The target is ribonuclease P protein component 2 from a Candidatus Bathyarchaeota archaeon, a subunit of the enzyme that trims precursor tRNAs. Its site combines a largely nonpolar helical surface with neighboring loops and a strand.

Target sequence: MRRRYMLVKIDSEKGVDGRDFQNAVWSSIICLFGEYGASQVEVNLIEYDREKGTAILRCPHKALSIVRAAMAAITRINNVEAAVHVLLVSGTLRALRKKSEEIFMRGKTKSNMLKQS

Starting minibinder, 64 residues: NEEEEKEEYEMLHKELKQYGLSPSGEEIAKKAIKKYEGYGNSPENRSRLRTLRILLEAYQEKQQ

Everything said here about structures and binding comes from computation, not measurement.

In the starting model, the binder's first helix and following loop lie against target F33, S65 and I66. Its second helix reaches from target C31 to A83, and its third covers target A69, A72 and A73. Each variant is built on, and compared with, the best design so far, called the reference. Residues belong to the binder unless marked as the target's.

The first variant is L16→F + G20→T, and the prediction is enhanced binding. In the first helix, L16 touches only target F33, whereas phenylalanine also reaches target S65, I66 and A69. Loop position 20 only grazes the target either way. Fuller coverage by the ring is a plausible cause, although the pair is not separated. Both substitutions enter the reference.

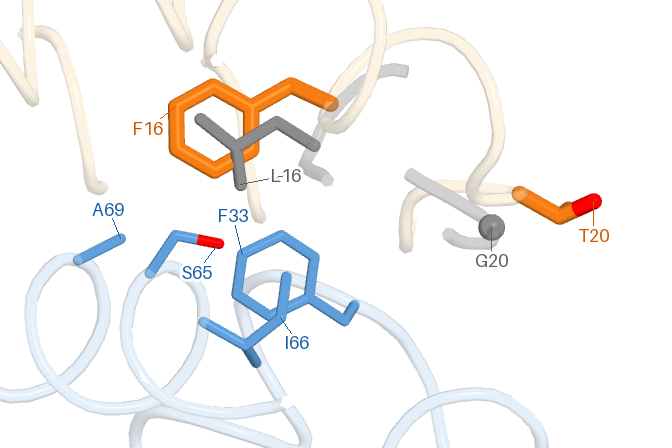
L16→F + G20→T beside target F33, S65, I66 and A69, with old side chains gray, new ones orange and target residues blue. The close-ups each come from a single predicted structure, whose polar contacts are dashed; the text goes by what most predictions agree on, which may be fewer bonds.

Carrying L12→F + Y39→G, the design is predicted to bind more weakly than the reference. F12 rests against target S65 and R68, where leucine made little contact, but glycine removes the second helix's Y39 packing against target A83. F16 also loses target F33. These losses may outweigh the added contact.

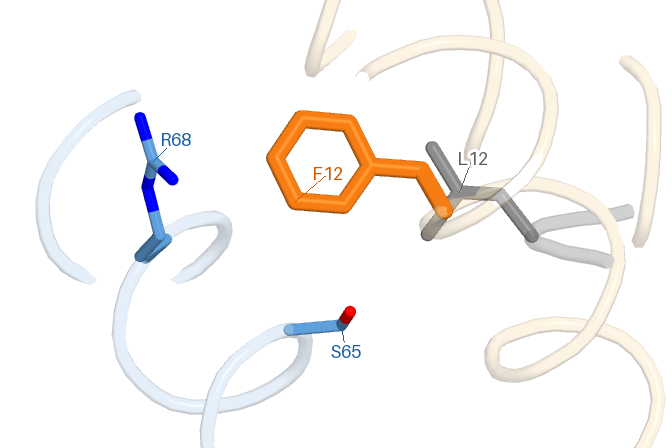
L12→F beside target S65 and R68.

Predicted binding with T20→S + L52→R worsens sharply. In the third helix, L52 sits against target A72 and A73, whose methyl groups offer no partner for a charge. Arginine probably suits that surface poorly, but the variant cannot be placed reliably on the target, so its contacts are unknown.

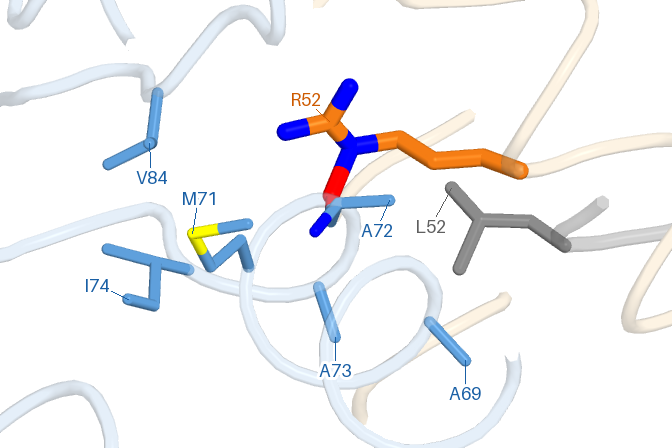
L52→R with target A69, A72, A73 and V84.

Incorporating E44→Y + R48→A is expected to reduce affinity. Y44 gains packing against target H85 and L87. One helical turn along, alanine gives up R48's hydrogen bonds to target H85 and the target V84 backbone, and hardly reaches target A72. The new ring apparently cannot make up for them.

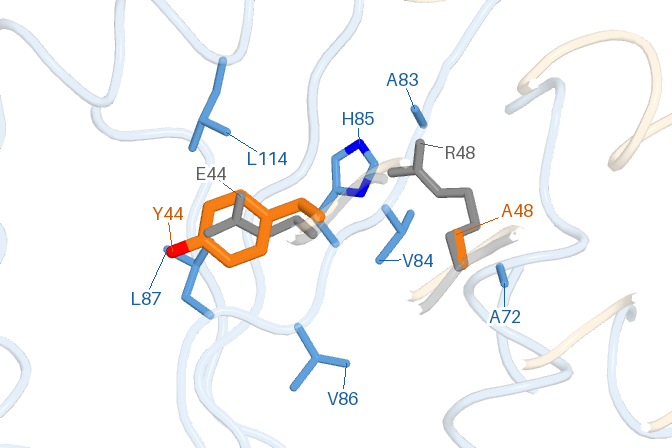
E44→Y + R48→A near target A72, V84, H85 and L87.

Under F16→N + A32→W, modelled binding is far worse. No dependable arrangement of the complex emerges, leaving only the old contacts to reason from. Asparagine puts a polar amide where the ring covered target F33 and its neighbors, and tryptophan may be too large where A32 meets target A73.

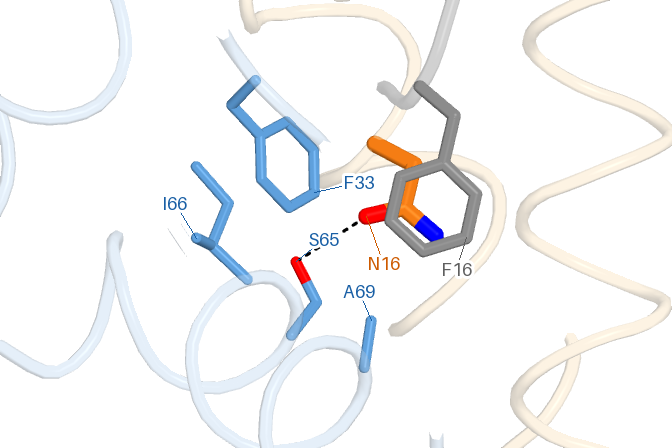
F16→N with target F33, S65, I66 and A69.

The predicted effect of F16→P + Y39→A, judged against the reference, is a large reduction in binding. Of the phenylalanine's partners, P16 keeps only target S65, while A39 loses target A83. Proline also lacks the backbone hydrogen that a helix needs, so it may distort the first helix.

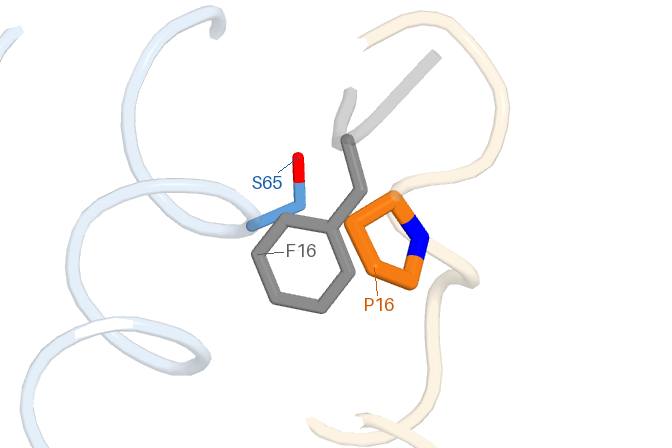
F16→P near target S65, with the old binder laid onto the new pose.

For L21→I + K35→S, the prediction is reduced binding. I21 loses the leucine's contact with target F33. In the second helix, K35 forms a salt bridge with target E81 and hydrogen bonds to the target backbone at T75 and A82, all of which serine seems too short to keep. Either loss could contribute.

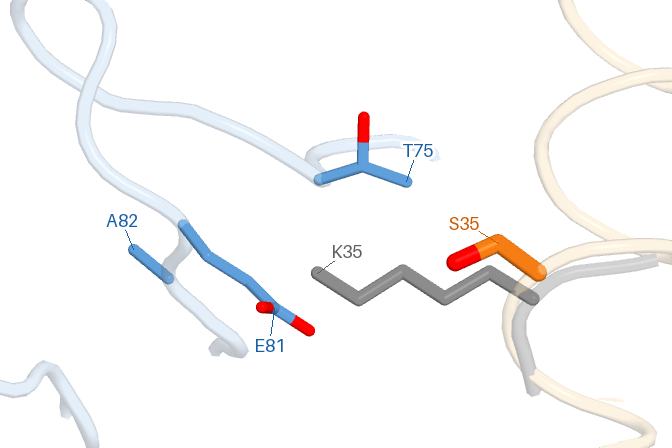
K35→S beside target T75, E81 and A82.

With E8→D + G25→A, the design is predicted to bind more strongly. E8 pairs with target R68 in the starting model but has no steady partner in the reference, and D8 makes that salt bridge. A25 settles against target L32, which glycine only brushed, and alanine may also steady the second helix. Both substitutions are carried forward.

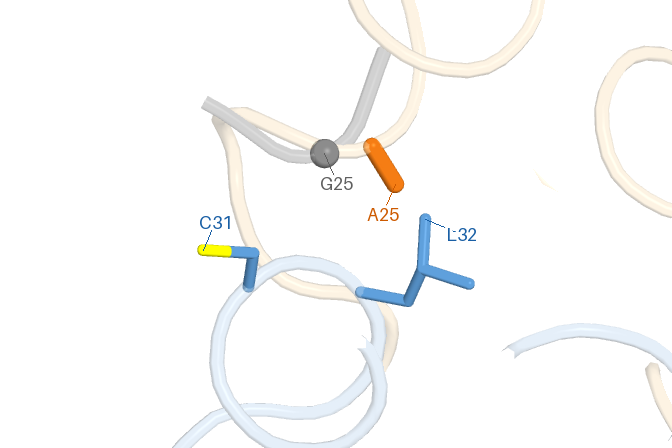
G25→A beside target C31 and L32.

Computed binding with D8→W + T20→I worsens. Tryptophan spreads over target L64, S65 and R68 but gives up the salt bridge, while position 20 still only skims target F33. Near target R68, a matching charge may be worth more than a broad surface.

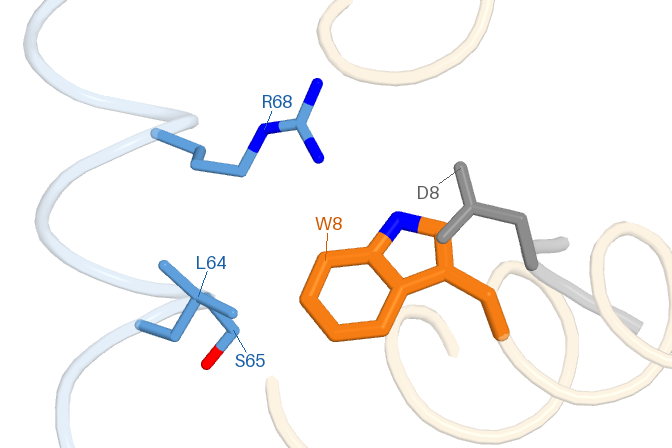
D8→W beside target L64, S65 and R68.

Introducing A32→V + L55→I is expected to lower affinity. V32 touches target T75 as well as A73, and I55 keeps target F33 while trading target L32 for A69. Nearby, K35 and Y36 lose hydrogen bonds to the target backbone, suggesting that extra bulk at position 32 displaces its neighbors.

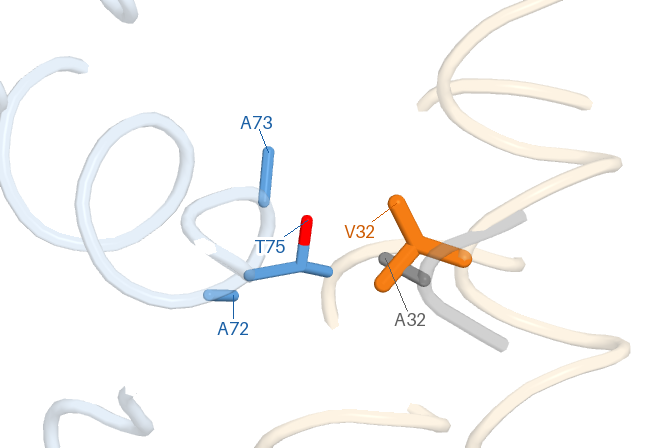
A32→V beside target A72, A73 and T75.

Under L21→R + A25→Y, predicted binding is much worse. Arginine loses most of the leucine's contact with target F33. Y25 still meets target L32, but the distant bridge from D8 to target R68 disappears. A large ring in the place of a methyl group may shift the whole binder.

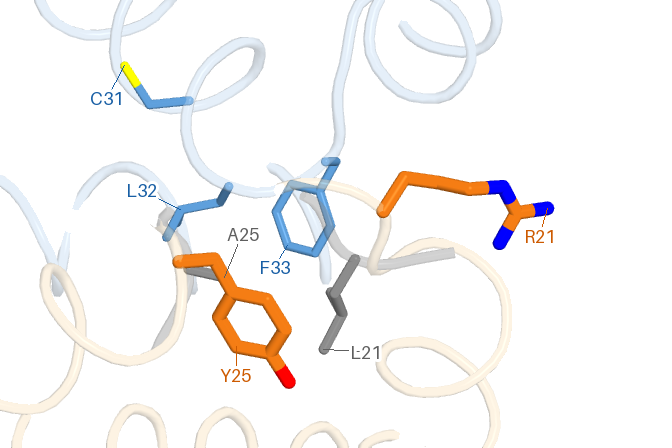
L21→R + A25→Y near target C31, L32 and F33.

The computed effect of S22→W + A32→L is a steep drop in binding. In the loop, W22 keeps the backbone hydrogen bond with target L32 but loses serine's bond to the target C31 backbone. Leucine at 32 reaches target T75, as valine did, and K35 again loses its bonds to the target backbone, consistent with crowding.

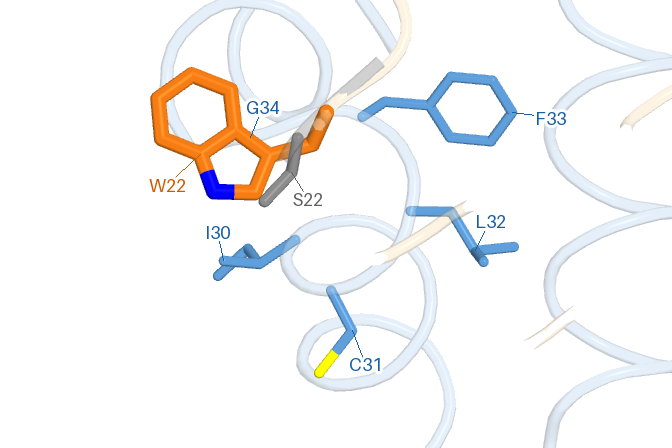
S22→W beside target C31, L32, F33 and G34.

Next comes Y39→L + L52→T, which is predicted to weaken binding. L39 has no lasting contact to replace the tyrosine's with target A83, and T52 keeps target A72 but loses target A73. Both replacements are smaller and probably leave nonpolar surface uncovered.

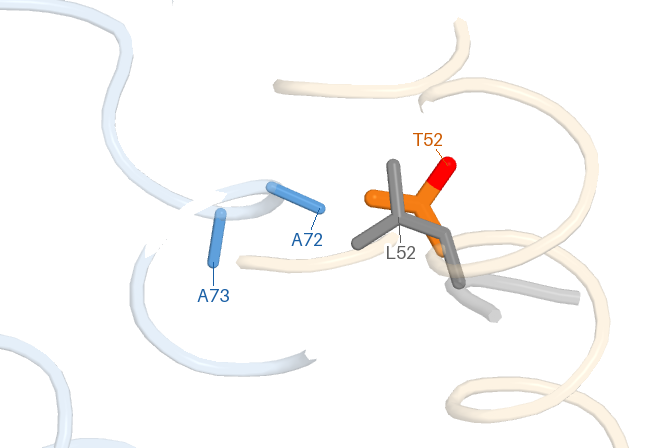
L52→T beside target A72 and A73.

Carrying D8→E + T20→P, the design is expected to be a weaker binder than the reference. Proline finds a new contact with the target's Y36, but E8 fails to hold target R68. Glutamate and aspartate share a charge, so side-chain geometry may matter here, though proline could also reshape the loop.

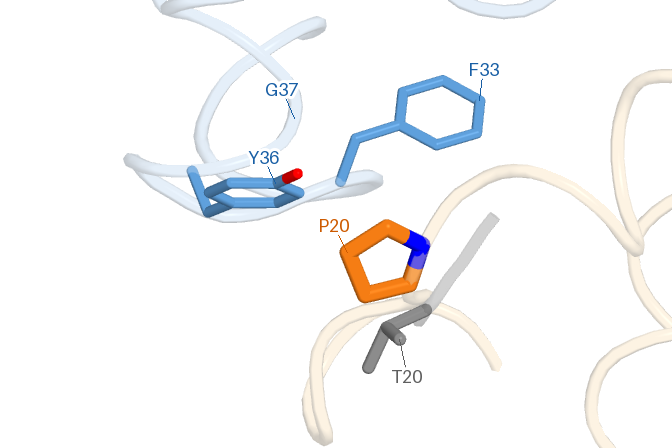
T20→P near target F33, Y36 and G37.

Modelled binding with M11→D + A25→F worsens greatly. Position 11, in the first helix, loses only a marginal contact with target R68, and F25 meets target L32 as alanine did. L12 also slips off target R68. The contacts hardly explain so large a drop, although both aromatic replacements at 25 accompany one.

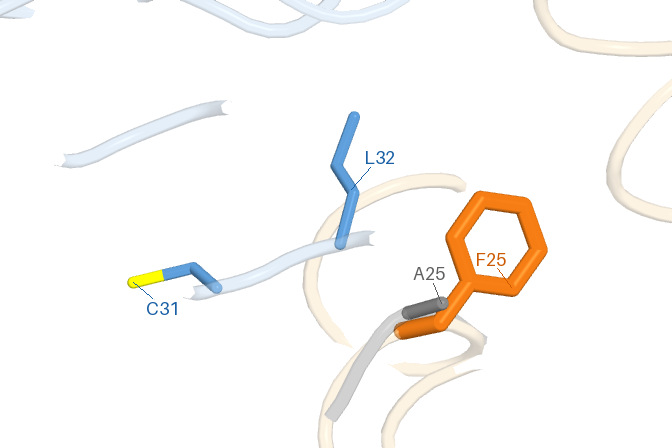
A25→F beside target C31 and L32.

Incorporating Y19→A + L21→I is predicted to boost affinity. A19 keeps target F33 but sheds the tyrosine's contacts with target I66 and the target K62 backbone, and I21 touches target F33 more lightly than leucine. T51 gains packing against target R68, but the contacts do not readily explain the improvement. Isoleucine at 21, seen earlier in a weaker variant, is evidently acceptable in this setting. Both substitutions join the reference.

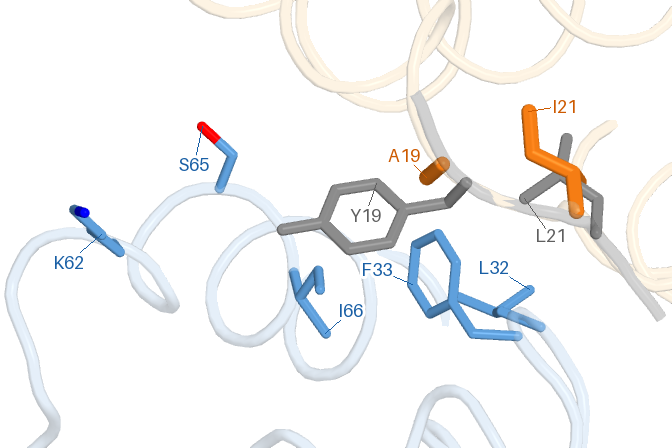
Y19→A + L21→I near target L32, F33, K62 and I66.

Under D8→G + Y39→K, computed binding is worse. Glycine removes the salt bridge to target R68, and T51 loses its hold on that arginine too. K39 only brushes target E81, where tyrosine lay against target A83 and H85, so the opposite charges seem to offer little compensation.

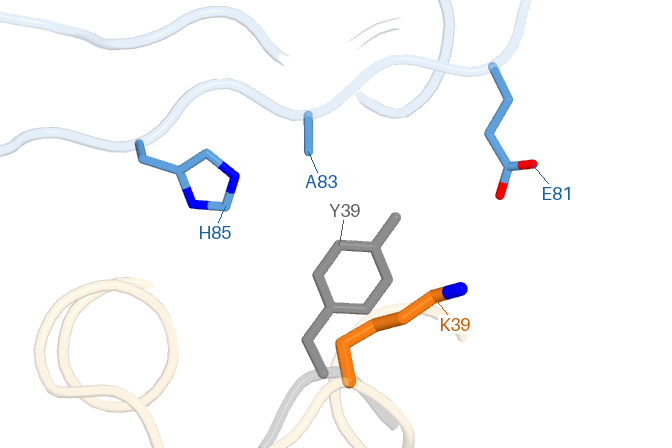
Y39→K near target E81, A83 and H85.

The predicted effect of D8→E + S47→E is a reduction in binding. In the third helix, E47 replaces serine's hydrogen bond to target R68 with a salt bridge. However, position 8 loses its own bridge to that arginine, L12 its packing and T51 its hydrogen bond. The new pairing may come at the expense of a better network.

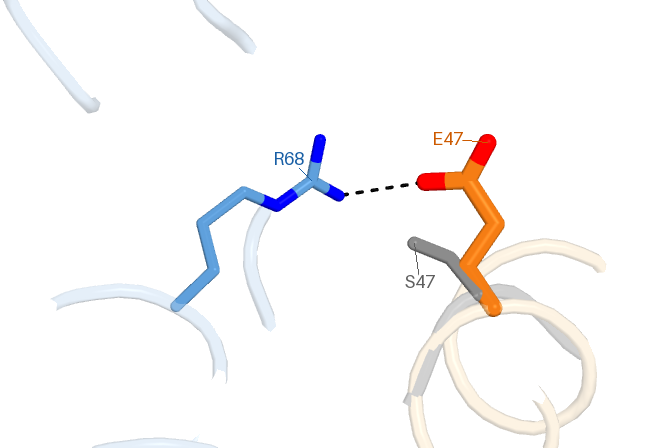
S47→E beside target R68.

The best design combines E8→D + L16→F + Y19→A + G20→T + L21→I + G25→A. It is predicted to bind far better than the start, with a confidently modelled interface.

Its sequence: NEEEEKEDYEMLHKEFKQATISPSAEEIAKKAIKKYEGYGNSPENRSRLRTLRILLEAYQEKQQ

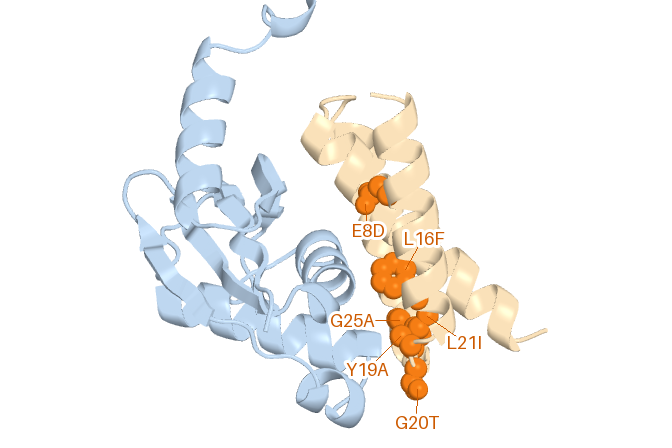
The final complex, with the target pale blue, the binder pale orange and side chains that differ from the start as orange spheres.

Because substitutions come in pairs, the preference at any one position is an inference. On the target's helical surface, the predictions favor nonpolar side chains of fitting size: aromatic F16 over target F33 and A69, L52 on target A72 and A73, and L55 on target L32 and F33. Alanine is favored at 25 and 32, where space appears tight, and A19 with I21 suits the loop.

Around this core, they favor well-placed polar groups. D8, S47 and T51 surround target R68, S22 bonds to the target C31 backbone, and K35, Y36 and R48 hold the backbone of the target's loop and strand, with aromatic Y39 covering target A83 and H85. They disfavor variants with bulk at 25 or 32, asparagine or proline at 16, a charged or small polar residue at 52, glutamate in place of D8, or no ring at 39, as well as those that give up the hydrogen bonds of S22, K35 or R48.